# Mutating a minibinder against an integrin-binding 1-like protein

The target is a protein from Coleoidea listed as "And integrin-binding 1-like".

Target sequence: MGQSSSCFTDRELEAYETATYLSRNEIHVAFKTFWNLDKANVSVDRNCALPMETIQSLPELKVNPFQDRICQVFSTNDNGALTFEDFLDMLSVFNDKSTLETKLEYAFRIYDFDDDKIISRSDIEQAILCLIKMNHPCDDDILSEEQIEFLIDKVMDEADMDIEDGIGYAEFCSLMRKKPEFLEYFSIRL

Starting binder: MSKEEREKKAKKQFKKARKSVNKLVKKFISKKDVDKEDLYDFLFGLIEIVFSLLFPMSIYIFKS

Computed backbone of the complex, before any changes:
């Protein structure tokens, strides 16, 4: 088992288990994954902060149009670089064992691009700009440049009318709870 | 899972997510008169799709 070759003491593993939704086995696998991203630096310091670009080489993150925002949200250094503890927190939040409240908290923070605890008009615009990154010429269902321009205009015009003070966390959660089908997807049962 | 297998699955999930985003966008732009509820349905649909790309990360990493 990976646990038998662990570089962590029982006390360290207990601390990680207490702080996350992850098991000891998952913590070992997470460390091996983190170590493989930068063997040289992680071998010297198990909790060194890996640059955002290094973290984003993870396949599942590399394809995400919000990858920069995700790294920023989990970075305790506030620069998108992740320590091992930050990396564990990221894997923990997106684990099926994390609570709906935890998932909602991080969903809000990902959309709060300027970290002012309000989803504003500018945050909505940034989210749409991230979406544009998903538009790919090889897709048989691509959006035209005209459709993208129309989308931006239409979303921003409606946001200007409806979201004068922005969306705070309490309102965000209330709105999400009104959509039971969305909560089902957010809980992700595979 | 090997890194190569994870790359293939991530690309497949991205393709699915991209199609879902395009469908959501086309639904929104096709409505003549949108209101606040339509705006929120669009924005929160995007949140769901973005998170659908992140959930497999935990699964695939811990299966490797």
């Amino acid at each position: 088992m990976g646990q038998s070759s662990s570089c962590f003491t029982d006390r360290e593993l207990e601390a990680y288990e207490t702080a996350t939704y992850l098991s000891r086995n998952e913590i070992h696998v997470a460390f091996k994954t983190f170590w493989n991203l930068d063997k040289a630096n992680v071998s010297v310091d198990r909790n060194c902060a890996l640059p955002m670009e290094t973290i984003q080489s993870l396949p599942e993150l590399k394809v995400n149009p919000f990858q920069d925002r995700i790294c920023q949200v989990f970075s305790t250094n506030d620069n998108g670089a992740l320590t091992f503890e930050d990396f564990l927190d990221m894997l923990s939040v997106f684990n099926d064992k994390s609570t709906l409240e935890t998932k909602l908290e991080y969903a809000f923070r990902i959309y709060d691009f300027d970290d002012d605890k309000i989803i504003s008009r500018s945050d909505i615009e940034q989210a749409i700009l991230c979406l544009i990154k998903m538009n790919h010429p090889c897709d048989d269902d691509i959006l035209s440049e005209e459709q993208i321009e129309f989308l931006i205009d239409k979303v921003m015009d409606e946001a200007d009318m409806d979201i004068e003070d922005g969306i705070g966390y309490a309102e965000f959660c209330s709105l999400m709870r009104k959509k039971p089908e969305f909560l089902e997807y957010f809980s992700i049962r595979l | 899972m090997s890194k190569e297998e994870r790359e293939k699955k991530a690309k497949k999930q991205f393709k699915k997510a991209r199609k879902s985003v395009n469908k959501l966008v086309k639904k929104f732009i096709s409505k003549k008169d949108v209101d606040k509820e339509d705006l929120y349905d669009f924005l929160f649909g995007l949140i769901e799709i973005v998170f659908s790309l992140l959930f497999p990360m935990s699964i695939y990493i811990f299966k490797s």

All structures and effects here are computed rather than measured, so real binding may differ.

## Trial 1: L43E, L53A, S58A

With L43E, L53A and S58A, computed binding goes down sharply from the starting design, and the binder shifts position. In the second helix, L43 rests against the target's I124, a contact lost with glutamate, whose charge probably suits this oily spot poorly. A53 still meets target N64, but A58 lacks the hydroxyl that serine uses to bond to the target's L91 backbone.

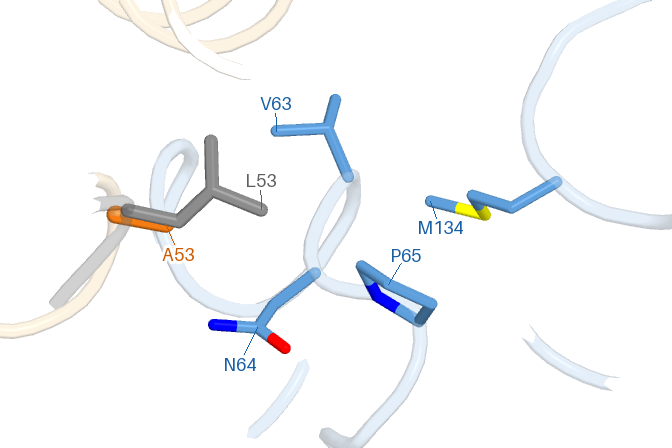
L53A near target N64 and P65, with the old side chain gray, the new one orange and target residues blue. Dashes in these pictures mark polar contacts in a single prediction; the text goes by what most predictions agree on, which may be fewer bonds.

## Trial 2: I29V, L43A, F44L

Computed binding also goes down steeply for I29V, L43A and F44L. Each shrinks a hydrophobic side chain. At the end of the first helix, V29 keeps the target's F150 and L151 but loses Q147. A43 has no steady partner, and L44 misses target F172 and L175, which the phenylalanine reaches. Looser packing is the likely cost.

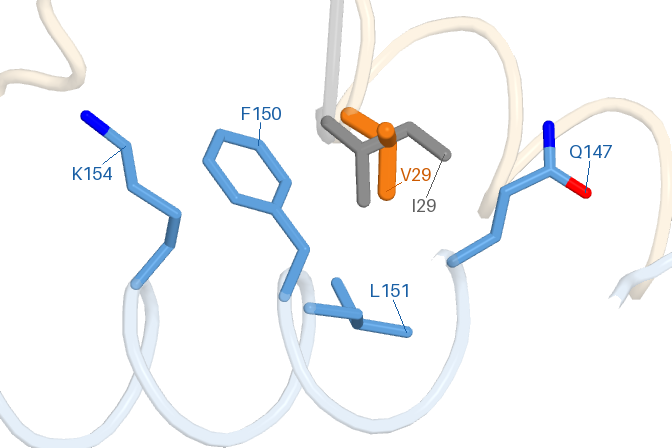
I29V beside target Q147, F150, L151 and K154.

## Trial 3: A17P, L46K, M57Q

A17P, L46K and M57Q send computed binding far down and move the binder. Lysine only grazes target L131, where leucine sits snugly, and glutamine gives up methionine's contacts with target E60, M90 and L91. Both replace a greasy side chain with a polar one. Position 17 hardly meets the target either way, though proline may distort the first helix.

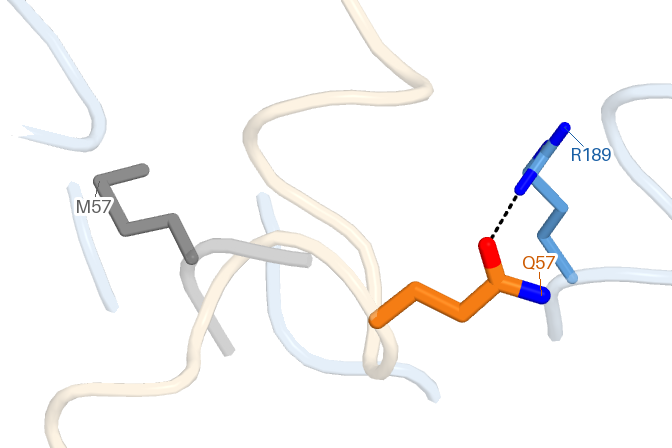
M57Q and target R189, with the old binder laid onto the new pose.

## Trial 4: K3Y, A10L, I47E

Under K3Y, A10L and I47E, computed binding goes down. Y3 adds a hydrogen bond to the target's S57 backbone, and L10 trades target V63 for E60. E47 bonds to target Y111 but loses isoleucine's contacts with F172 and F186. Placing a charge among these aromatic rings may cost more than the new bonds repay.

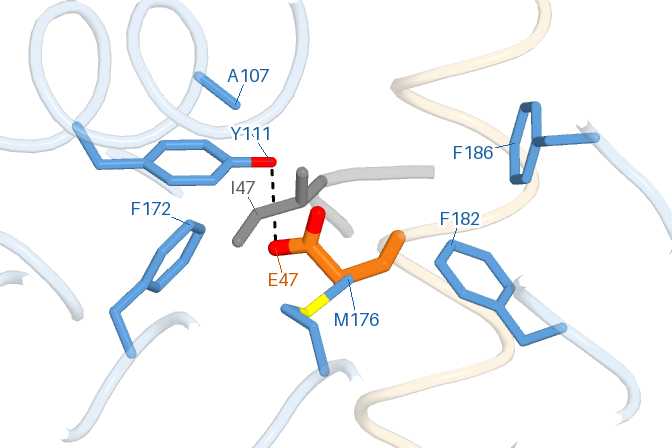
I47E among target Y111, F172, M176 and F186.

## Trial 5: K26E, M57P, F62W

The combination of K26E, M57P and F62W makes computed binding go down. Reversing the charge at 26 removes a salt bridge to target D141. Proline at 57 finds no steady contact and could disturb the second helix. Near the binder's tail, W62 retains target V29 and A30 but loses L22, E26 and L91, so the bigger ring reaches less.

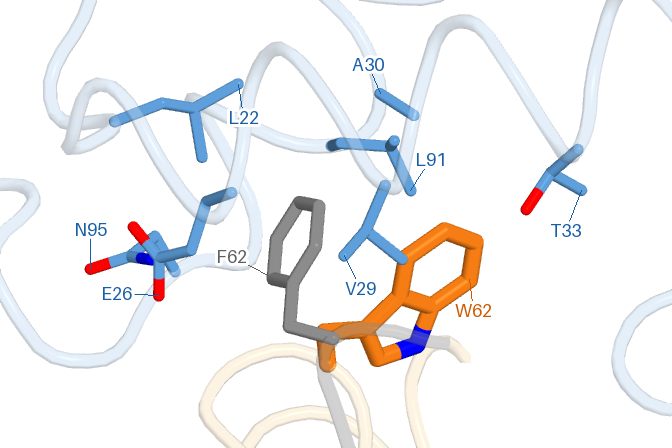
F62W near target L22, E26, V29, A30 and L91.

## Trial 6: F14Q, K32P, Y60N

With F14Q, K32P and Y60N, computed binding goes up. Q14 loses phenylalanine's contact with target M134 but stays against V63 and hydrogen-bonds to its backbone. N60 forms a hydrogen bond to target E60, which tyrosine simply leans on. Polar side chains may suit these partners better. Position 32, in the loop between the helices, only brushes target K154 before and after. All three mutations carry forward in the best design so far.

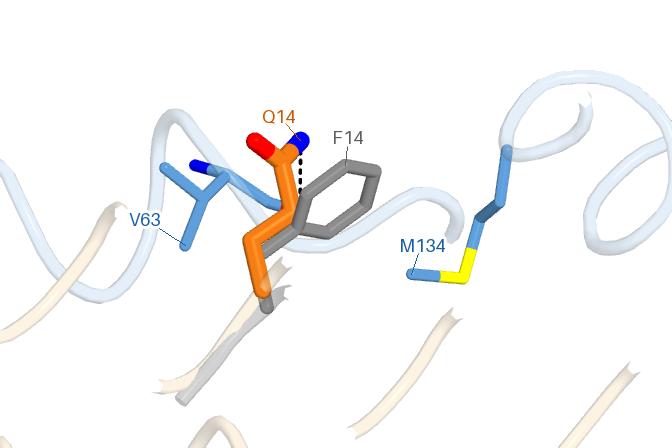
F14Q beside target V63 and M134.

## Trial 7: E7I, A10L, N60K

Computed binding goes down a long way with E7I, A10L and N60K. I7 meets target P59 just as glutamate does, while L10 again swaps target V63 for E60. Lysine might seem a natural partner for that acidic residue, yet K60 scarcely reaches it, and asparagine's hydrogen bond disappears. Opposite charges still need the geometry to meet.

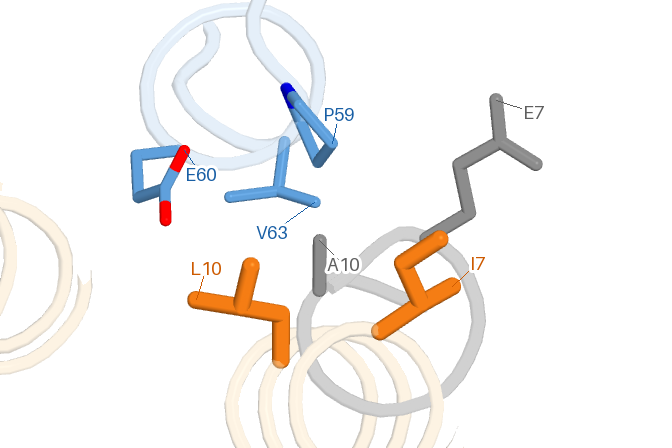
A10L and E7I facing target P59, E60 and V63.

## Trial 8: E37D, I47Y, V50W

E37D, I47Y and V50W take computed binding down. The shorter D37 loses the salt bridge to target K179. Y47 gives up target I110 but adds F66, M176 and a bond to the A107 backbone, while W50 spreads onto target P65, L131 and M134. These gains do not explain the drop; the lost bridge or crowding by the large rings might.

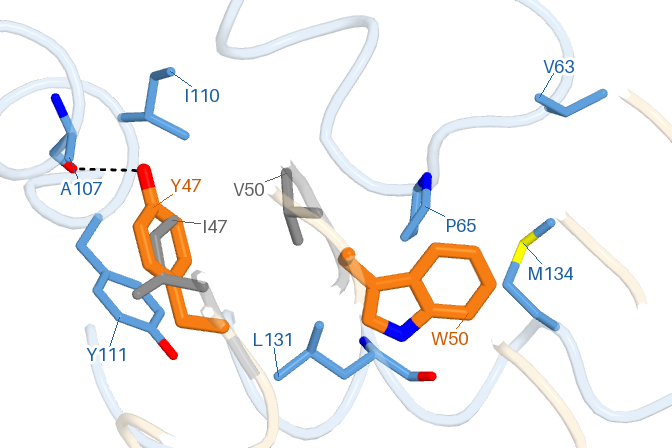
I47Y and V50W among target P65, A107, Y111, L131 and M134.

## Trial 9: R18H, N22M, L54A

R18H, N22M and L54A leave computed binding about level, and the best design so far stands. H18 loses arginine's salt bridge to target D139. M22 exchanges a hydrogen bond to the target's D141 backbone for packing against I132 and D141. A54 keeps target F94 but no longer reaches I70. Gains and losses may cancel.

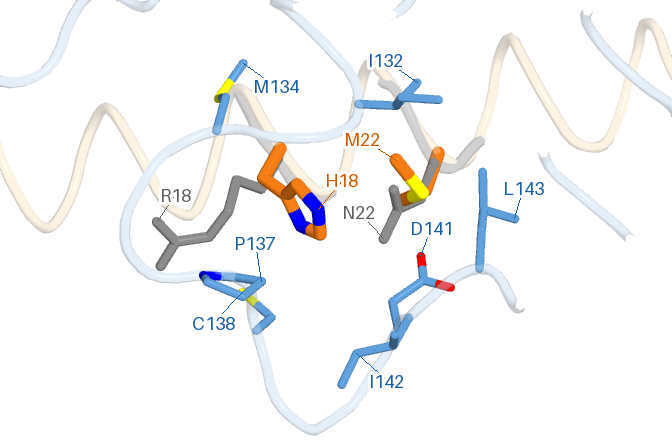
R18H and N22M near target I132, M134, D141 and L143.

## Trial 10: V50A, L53Y, L54V

For V50A, L53Y and L54V, computed binding goes down. A50 still touches target F66 but loses its backbone hydrogen bond to N64. Y53 extends from target N64 to P65 and M134, and V54 keeps F94 without I70. Alanine loses I70 too, with no overall drop in trial 9, so that loss alone is an unlikely explanation.

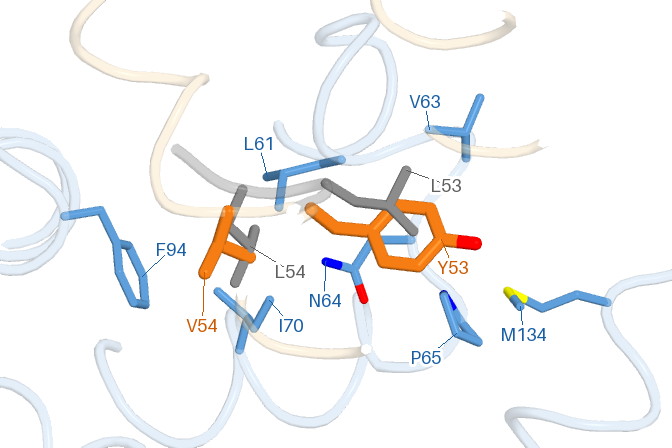
L53Y and L54V near target N64, P65, I70, F94 and M134.

## Trial 11: E37Q, L54F, S58N

Computed binding goes down with E37Q, L54F and S58N. Neutral Q37 cannot form the salt bridge to target K179. F54 adds target L61 and M90, but binder V50 loses its bond to target N64, perhaps because the ring crowds it. Serine at 58 bonds to the backbone of both target L91 and F94, whereas asparagine keeps only the L91 bond.

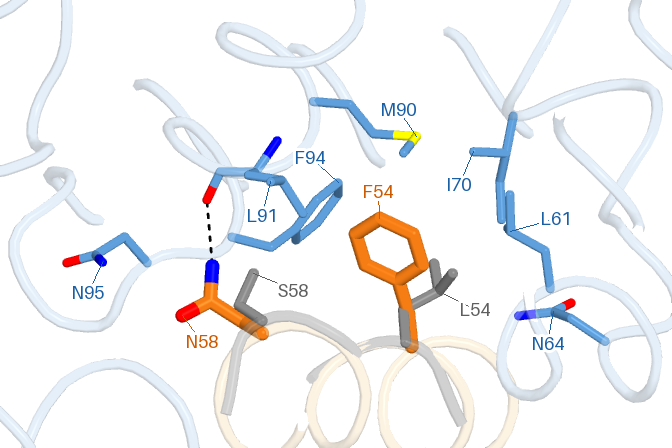
L54F and S58N among target L61, I70, M90, L91 and F94.

## Trial 12: A10G, I29V, F44H

A10G, I29V and F44H bring computed binding down. G10 loses target P59 and barely reaches V63, and V29 again falls short of target Q147. H44 leaves target F172 and L175 and picks up the charged K179 and E181. As with leucine in trial 2, this suggests that phenylalanine fills the hydrophobic patch better.

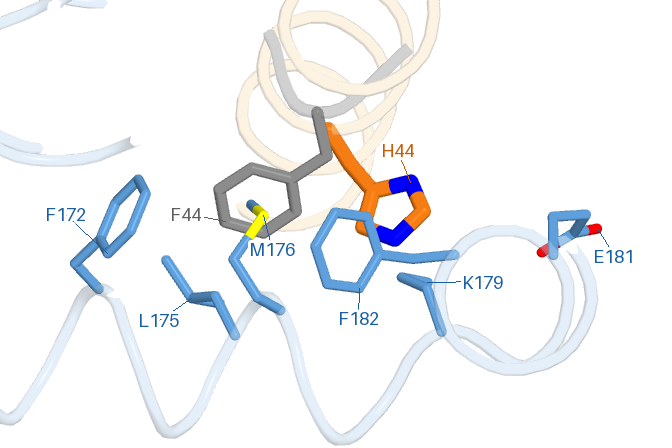
F44H near target F172, L175, M176, K179 and E181.

## Trial 13: R18H, K26R, L54A

With R18H, K26R and L54A, computed binding goes up. This time H18 replaces arginine's salt bridge with hydrogen bonds to target D139 and the M134 backbone. R26 preserves lysine's bridge to target D141, and A54 keeps F94 while losing I70. Trial 9 shares two of these mutations, so the difference lies in keeping N22, adding R26, or both. All three join the best design so far.

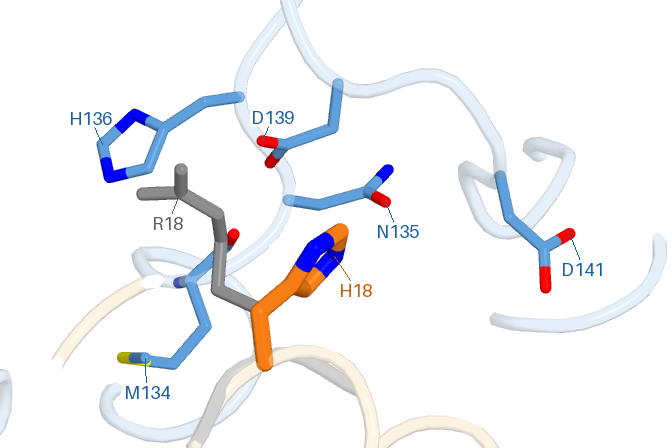
R18H beside target M134, H136 and D139.

## Trial 14: R6A, F51V, A54G

Computed binding goes down heavily after R6A, F51V and A54G. A6 loses the salt bridge to target E60. F51 nestles among target F94, K103, A107, I110 and F186, whereas valine reaches only F186, probably leaving a cavity. G54 all but loses target F94, and glycine may also loosen the helix.

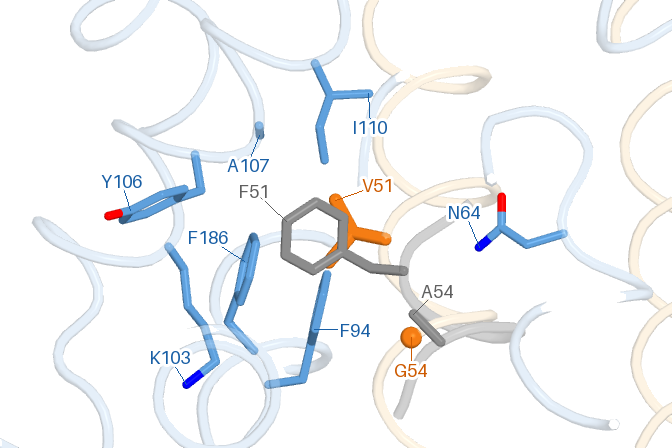
F51V and A54G near target F94, K103, A107, I110 and F186.

## Trial 15: P32N, K36M, S58D

P32N, K36M and S58D push computed binding well down. N32 remains peripheral, and M36 keeps the backbone bonds to target E158 and D162, though without lysine's positive charge. D58 trades serine's bonds to the target's L91 and F94 backbone for one to N95. It also sits near target E26 and D96, making repulsion plausible. Binder H18 loses its hydrogen bonds as well.

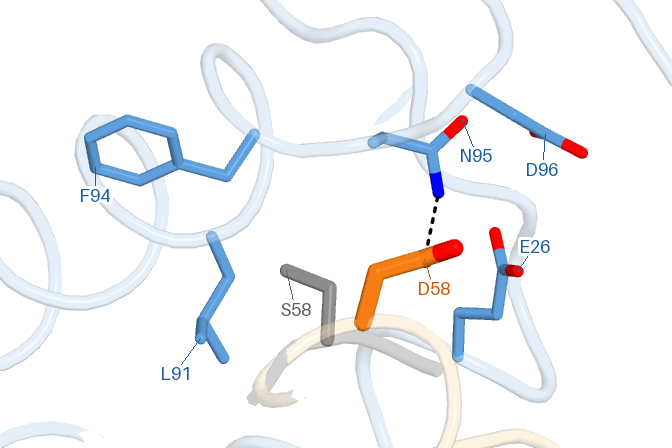
S58D near target E26, L91, F94, N95 and D96.

## What this target wants

The best design overall comes from trial 13. It carries F14Q, R18H, K26R, K32P, L54A and Y60N, and its predicted binding exceeds that of the start.

Final binder: MSKEEREKKAKKQQKKAHKSVNKLVRKFISKPDVDKEDLYDFLFGLIEIVFSLAFPMSINIFKS

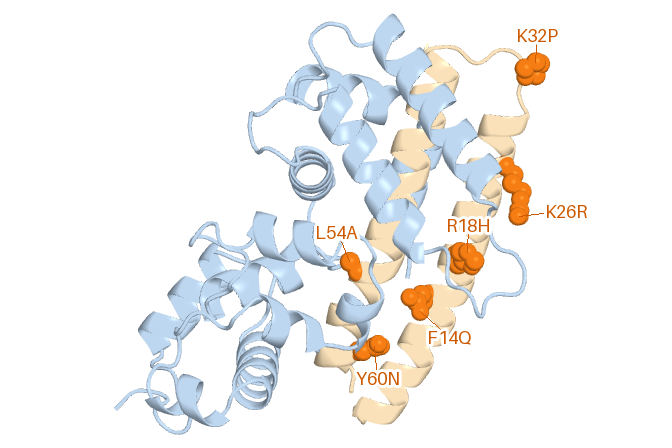
The final complex, with the target pale blue, the binder pale orange and the side chains that differ from the start as orange spheres.

Every trial changes several residues, so preferences at single positions are inferences. The predictions favor a hydrophobic face along the binder's second helix: L43, L46, I47, V50 and M57, with phenylalanines at 44, 51 and 62. Alanine suffices at 54, beside target F94. On the first helix, they favor a small A10 against target P59 and V63, and I29 against target F150 and L151.

Around this core, the predictions favor well-placed polar partners: R6 and N60 for target E60, Q14 near target V63, H18 for target D139, N22 and a positive residue at 26 for target D141, and E37 for target K179. Serine at 58 suits the nearby target backbone.

They argue against charges in the hydrophobic face, smaller replacements for F44 and F51, and proline or glycine at the helical positions tried. Extra bulk at 47, 50 or 54 and an acidic residue at 26 or 58 are also best avoided.